The target was an HMA domain-containing protein from Prevotellaceae.

Target sequence: MEKKIFKVNGMACDHCKAKVERTLSCLKGVDSAEVDLANHTVAVTYDEELIKPTNLKKAVDEAGYEFQV

Starting nanobody (VHH) binder, numbered sequentially along the chain: QVQLVESGGGLVQAGGSLRLSCAASRYISSRPAMAWFRRAPGKEREFVAAIWGRRGSTYYADSVKGRFTISRDHAKNTVSLQMNSLRPEDTAVYYCAIESSGLYLDREGEYDYWGQGTRVTVSA

A model of the two together, with the target as the first chain:
Amino acid sequence: MEKKIFKVNGMACDHCKAKVERTLSCLKGVDSAEVDLANHTVAVTYDEELIKPTNLKKAVDEAGYEFQV
Amino acid sequence: QVQLVESGGGLVQAGGSLRLSCAASRYISSRPAMAWFRRAPGKEREFVAAIWGRRGSTYYADSVKGRFTISRDHAKNTVSLQMNSLRPEDTAVYYCAIESSGLYLDREGEYDYWGQGTRVTVSA
Repeated sequence: MEKKIFKVNGMACDHCKAKVERTLSCLKGVDSAEVDLANHTVAVTYDEELIKPTNLKKAVDEAGYEFQV
Repeated sequence: QVQLVESGGGLVQAGGSLRLSCAASRYISSRPAMAWFRRAPGKEREFVAAIWGRRGSTYYADSVKGRFTISRDHAKNTVSLQMNSLRPEDTAVYYCAIESSGLYLDREGEYDYWGQGTRVTVSA
């Protein structure tokens, strides 16, 4: 398991926080995701054997935000 | 080819509990995700819970979180769903599913193998 903090642009409110957290948590390999709206980041705990940061980016970008690897 | 057989369904009163089981006929890849979906009368099949990874990480639909618990037994290729505090809206046919290479835990299209389902009825 790795834990990393990623910048995510476009999150403005609690609705956005919940959407990004749900988007990441439904991915196989992601154990937890916690958004920090004030810093425009998400802390993701994930299994690097199953999922890579580029997979996280694809999912969050498709949800309407900009995930920075 | 993998066959999945669900069991443990039945009739129960609201507030009651049931435990569903699903046995796979053979081992599927080293790290599959195993999941439960359900179909209520007149509705589309919806995600309930999934378990994945070596440590048994879990993911739940919001509607069942805190009431249902998914678990698995690697040695027996089984996944179980403990359903507590049951409500009439939990009435559905429950399906076990397994995938080997999917990414999204809550999308039915990501799952390769499906059971025939077991009926759960929760009376008021």

All structures and mutational effects below were predicted computationally, and none was confirmed by experiment.

## Mutant 1: E99L

Predicted binding by the E99L mutant surpassed that of the starting sequence. In the binder's CDR3, Glu99 had rested against target Lys28 and formed a salt bridge with it. Leu99 gave up the charge pair but kept the packing, while binder Leu103 traded target Leu27 for Asn55. Nonpolar contact with the lysine's long hydrocarbon chain may have been worth more here than the salt bridge. This mutant became the parent sequence.

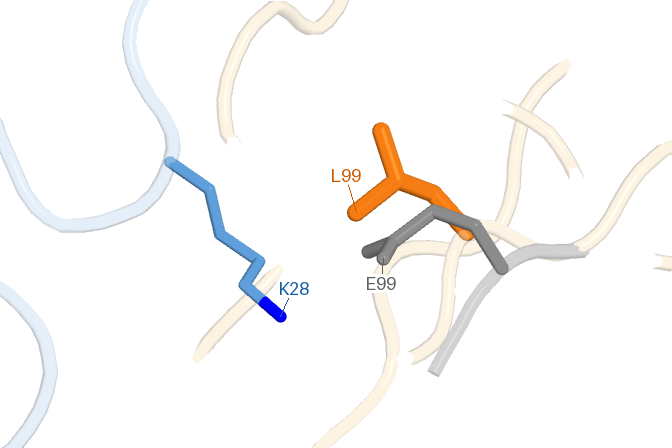
The E99L site, with the old side chain in gray, the new one in orange and target Lys28 in blue. Only one of the repeated predictions is pictured each time, with dashes for its possible hydrogen bonds; the text follows the consensus of the predictions, so the two can differ.

## Mutant 2: L105V

L105V was predicted to strongly disfavor complex formation. Leu105 in CDR3 had made a main-chain hydrogen bond with target Cys26 and lain against Cys26, Leu27 and Lys28, where a helix gives way to a loop. Valine kept the hydrogen bond but no longer reached Leu27, and binder Trp52 lost contact with target Met1, Val30 and Asp31. The shorter, β-branched side chain probably fitted less well and disturbed neighboring packing. Leu105 was retained.

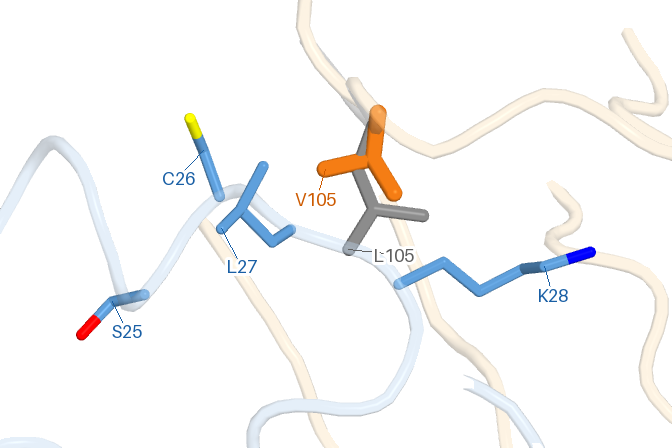
The L105V site with target Ser25, Cys26, Leu27 and Lys28.

## Mutant 3: P32A

Adding P32A to the binder was expected to make binding tighter. Pro32 in CDR1 had made no consistent contact with the target, and Ala32 only grazed target Lys28. In CDR3, however, the backbone of Gly102 gained a hydrogen bond to that lysine. Removing the rigid proline may have let the binder loops settle more closely around it. P32A was carried forward with E99L.

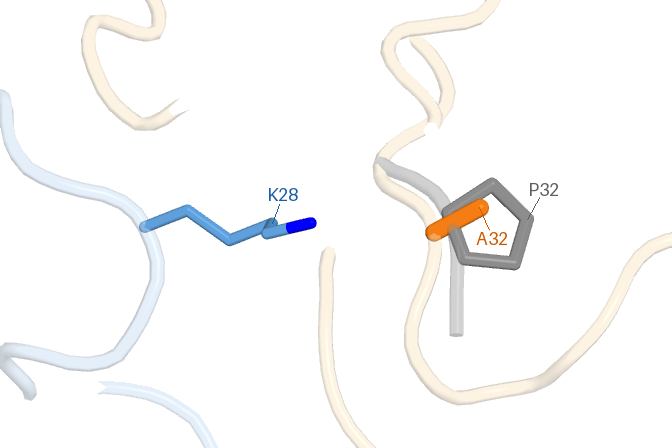
The P32A site with target Lys28.

## Mutant 4: W52L

For the W52L mutant, the modelled strength of binding shrank sharply. Trp52 in CDR2 had covered target Met1, Lys28, Gly29, Val30, Asp31 and Leu50, whereas leucine reached only Lys28. Hydrogen bonds from binder Arg31 to target Lys28 and from binder Ser57 to target Asp31 also disappeared. New ones, from binder Tyr59 and Tyr104 to target Val30 and Glu62 respectively, apparently could not replace the broad indole surface. The mutation was discarded.

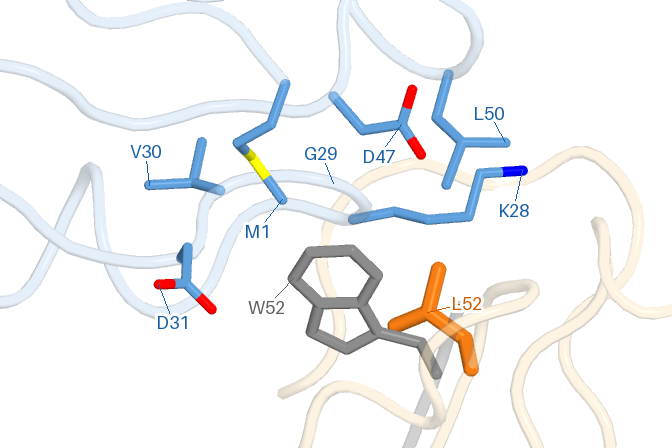
The W52L site with target Met1, Lys28 through Asp31, Asp47 and Leu50.

## Mutant 5: L105Y

Computed binding by the L105Y mutant trailed far behind that of the parent sequence. Leu105 had fitted against target Cys26, Leu27 and Lys28, but the mutant could not be placed reliably on the target, so its contacts were unknown. A polar hydroxyl at the tip of a long ring may have been hard to accommodate there. The parent sequence was unchanged.

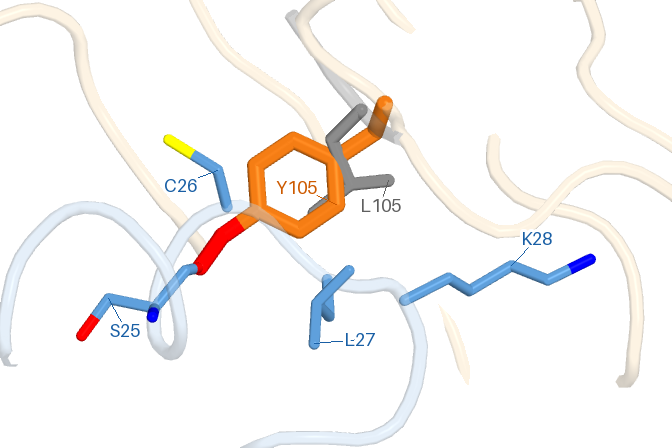
The L105Y site with target Ser25 through Lys28.

## Mutant 6: L99W

L99W likely disfavored complex formation, by a large predicted margin. Leu99 had lain against target Lys28, and no trustworthy arrangement of the complex emerged with tryptophan in its place. Crowding of the space around the lysine was a plausible cause, although no contacts were available to support it. Leu99 was kept.

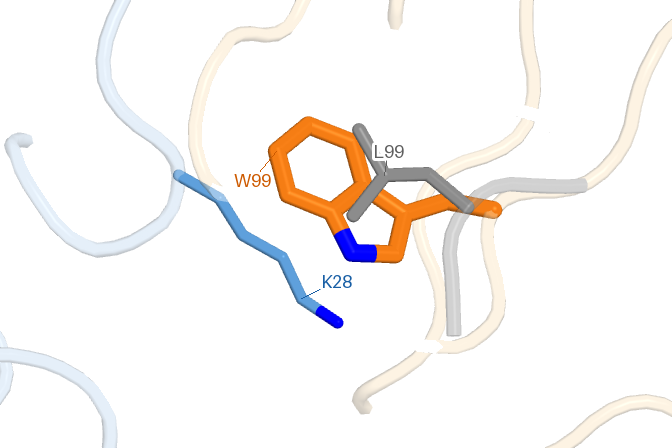
The L99W site with target Lys28.

## Mutant 7: L105F

Adding L105F was expected to make binding little different. Phe105 preserved the main-chain hydrogen bond to target Cys26 and the packing against Cys26, Leu27 and Lys28. Binder Ala33 and Leu103 gained packing with Lys28, and binder Arg107 formed a salt bridge with target Glu62, without net benefit. The tolerance of phenylalanine suggested that tyrosine had been penalized for its hydroxyl more than its ring. The parent sequence kept leucine.

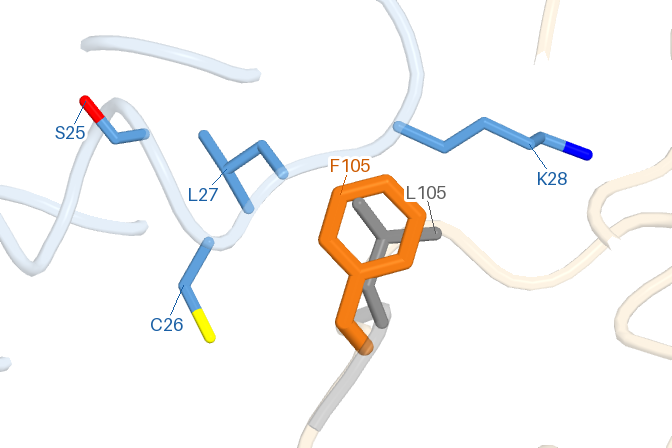
The L105F site with target Ser25 through Lys28.

## Mutant 8: D106A

For the D106A mutant, the predicted strength of binding persisted. Asp106 in CDR3 had leaned on target Cys26, which alanine only brushed, and binder Ala33 gained contact with target Lys28. The carboxylate had no salt bridge with the target and seemed to contribute little. The mutation was not carried forward.

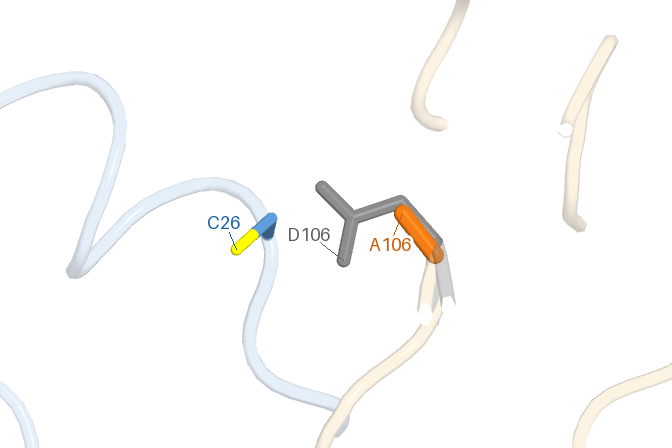
The D106A site with target Cys26.

## Mutant 9: Y59V

Modelled binding by the Y59V mutant surpassed that of the parent sequence. Tyr59 in CDR2 had sat against Ser25 and Cys26 on a target helix, while valine made only glancing contact with these residues and Arg22. The backbone of the adjacent framework residue, Tyr60, gained a hydrogen bond to target Arg22. The smaller side chain may have let the binder's main chain approach the helix more favorably. Y59V joined E99L and P32A in the parent sequence.

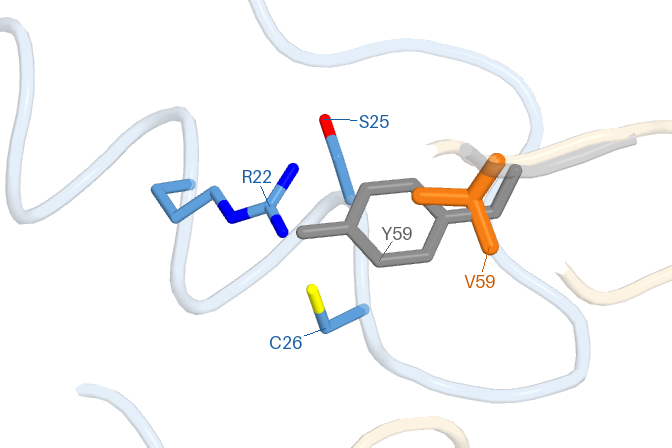
The Y59V site with target Arg22, Ser25 and Cys26.

## Mutant 10: S101K

S101K was predicted to leave complex formation essentially unaffected. Ser101 in CDR3 had been in marginal contact with target Lys28, and Lys101 found no stable partner on the target. The side chain probably pointed into solvent, where added length and charge would matter little. Ser101 was retained.

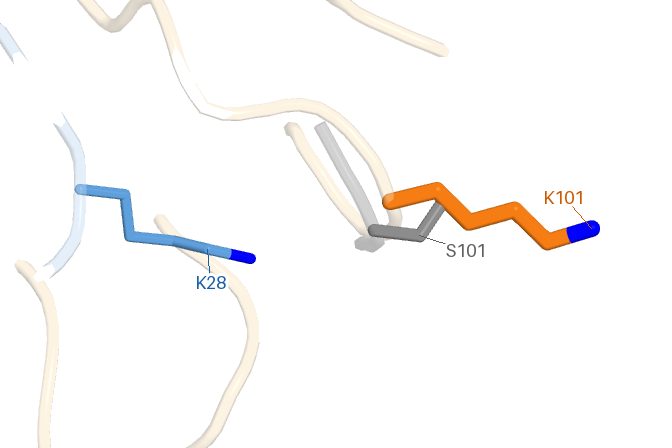
The S101K site with target Lys28.

## Mutant 11: S100W

Adding S100W to the binder was expected to make binding weaker. This CDR3 position hydrogen-bonded to target Lys28 through its backbone both before and after the mutation, so the contacts did not explain the decline. The indole gained no packing partner on the target and may simply have burdened the loop. The mutation was dropped.

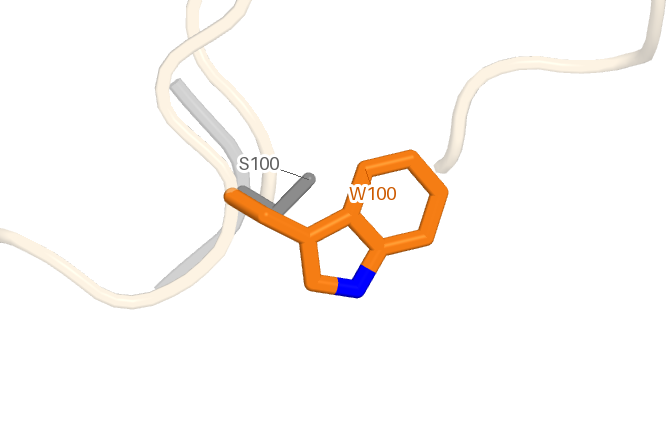
The S100W site, with no target residue near enough to be drawn.

## Mutant 12: G102Y

For the G102Y mutant, the computed strength of binding shrank. Tyr102 kept the backbone hydrogen bond that glycine had made to target Lys28. Binder Ala33 also gained contact with Lys28, and binder Tyr104 a hydrogen bond to target Glu62, so lost contacts were not an explanation. This part of CDR3 may need a backbone conformation that glycine adopts more easily. Gly102 remained in the parent sequence.

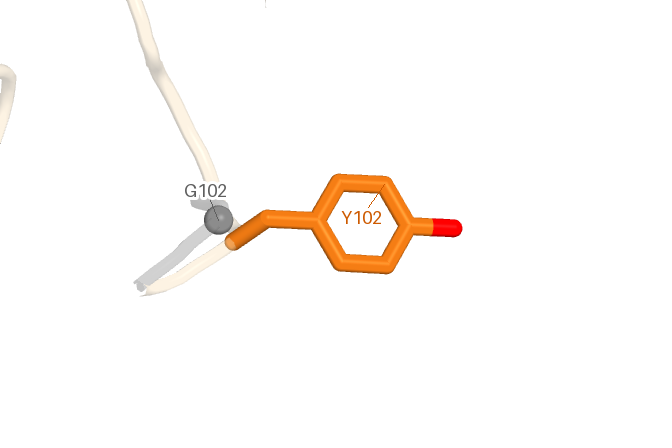
The G102Y site, with no target residue within drawing distance.

## Mutant 13: L103A

Predicted binding by the L103A mutant trailed that of the parent sequence. Leu103 in CDR3 had combined a main-chain hydrogen bond to target Lys28 with packing against Lys28, Ile51 and Asn55. Alanine kept only the hydrogen bond. Binder Gly102 also lost its bond to Lys28, although binder Tyr104 gained one to target Glu62. The loss of hydrophobic coverage near Ile51 was a likely cause, and leucine was kept.

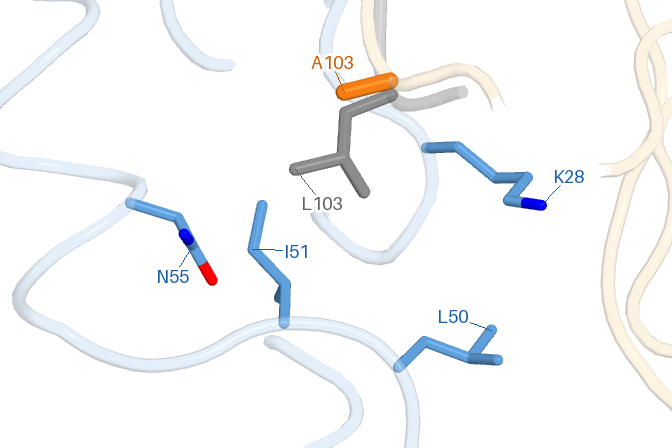
The L103A site with target Lys28, Leu50, Ile51 and Asn55.

## Mutant 14: D106A with Val59

D106A, now made in the parent sequence carrying Y59V, was again predicted to leave complex formation about the same. Alanine once more reduced the contact with target Cys26 to a light touch, and this time binder Leu99 lost its packing against target Lys28. The agreement between backgrounds suggested that the aspartate side chain was dispensable. The mutation was not adopted.

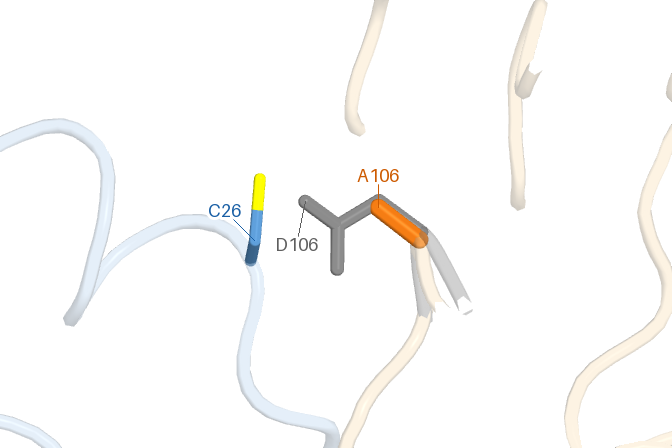
The D106A site in the Val59 background, with target Cys26.

## Mutant 15: S57Y

Adding S57Y was expected to make no appreciable difference to binding. Ser57 in CDR2 had hydrogen-bonded to Asp31 on a target strand. Tyrosine instead lay against target Met1 and Asp31, while binder Trp52 lost its own contact with Asp31. The new packing seemed roughly to offset what was lost. The parent sequence kept serine.

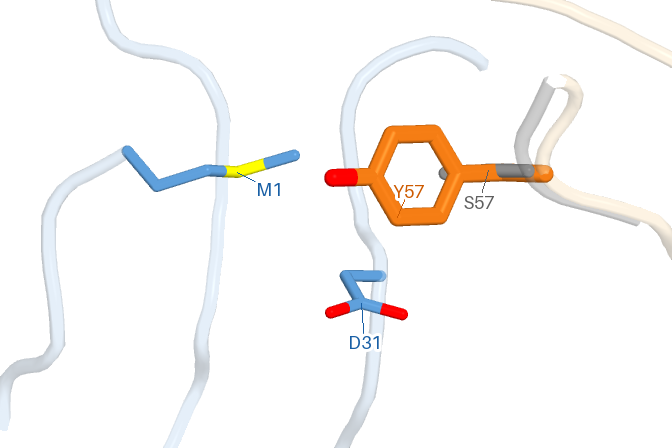
The S57Y site with target Met1 and Asp31.

## Mutant 16: L99S

For the L99S mutant, the modelled strength of binding fell. Serine scarcely reached target Lys28, against which leucine had packed, and neighboring binder Ser100 lost its backbone hydrogen bond to the same lysine. Together with the glutamate and tryptophan results, this pointed to a preference for a medium-sized nonpolar side chain at position 99. Leu99 was retained.

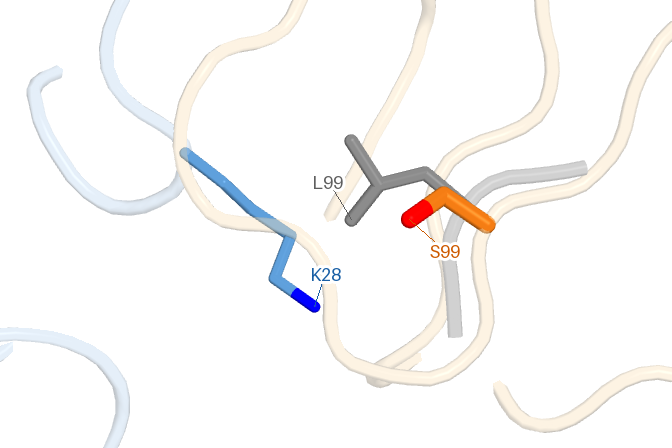
The L99S site with target Lys28.

## Mutant 17: R31I

Computed binding by the R31I mutant fell far short of that of the parent sequence. Arg31 in CDR1 had hydrogen-bonded to the backbone of target Glu49, rested on Leu50 and bonded to Lys28 through its own backbone. Isoleucine maintained none of these contacts. Binder Trp52 also lost target Met1, and binder Leu99 and Ser100 lost their hold on Lys28. The long arginine, with its polar tip, probably anchored CDR1 and thereby supported the other loops. The mutation was discarded.

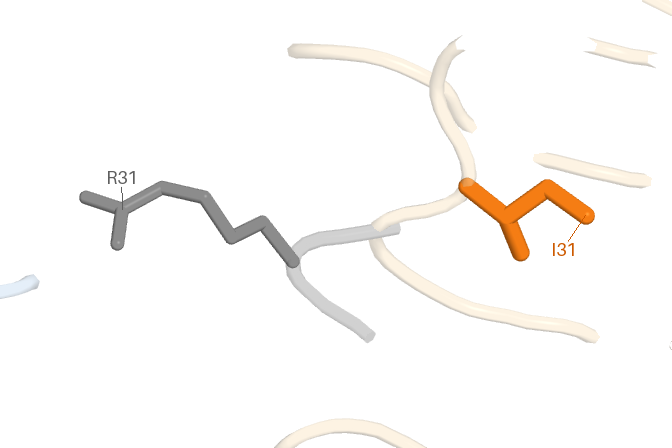
The R31I site, with the parent binder superimposed on the mutant's pose and no target residue near enough to be drawn.

## Best sequence and interface preferences

The best design was mutant 9, which carried P32A, Y59V and E99L. Its predicted binding was far better than that of the starting nanobody, and its interface was modelled with confidence.

Final sequence: QVQLVESGGGLVQAGGSLRLSCAASRYISSRAAMAWFRRAPGKEREFVAAIWGRRGSTVYADSVKGRFTISRDHAKNTVSLQMNSLRPEDTAVYYCAILSSGLYLDREGEYDYWGQGTRVTVSA

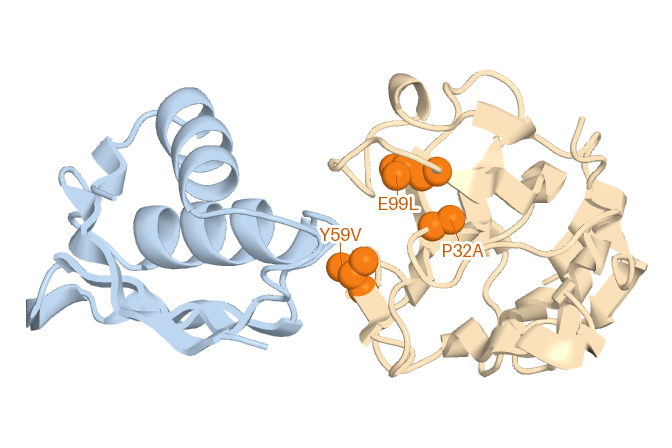
The whole final complex, with the target in pale blue, the binder in pale orange and the side chains changed by P32A, Y59V and E99L as orange spheres.

The predictions favored a binder that enclosed target Lys28 and the helix end and loop around it. The backbones of binder Arg31, Ser100, Gly102 and Leu103 hydrogen-bonded to that lysine, and the backbone of Leu105 to target Cys26. The preferred binder side chains were arginine at 31, a broad tryptophan ring at 52, leucine at 99 and 103, and leucine or phenylalanine at 105.

Around this core, smaller binder residues were favored: alanine over proline at 32, valine over tyrosine at 59, serine over tryptophan at 100 and glycine over tyrosine at 102. Framework residues Tyr60 and Asp62 engaged target Arg22 through a backbone hydrogen bond and a salt bridge, respectively, but were not varied. Positions 57, 101 and 106 tolerated the mutations tried.

The predictions argued against shortening the binder side chains at 31, 52, 103 or 105, against tyrosine at 105, and against acidic, small polar or very bulky residues at 99. They favored well-fitted nonpolar packing and backbone hydrogen bonds around target Lys28, even at the cost of a salt bridge to it.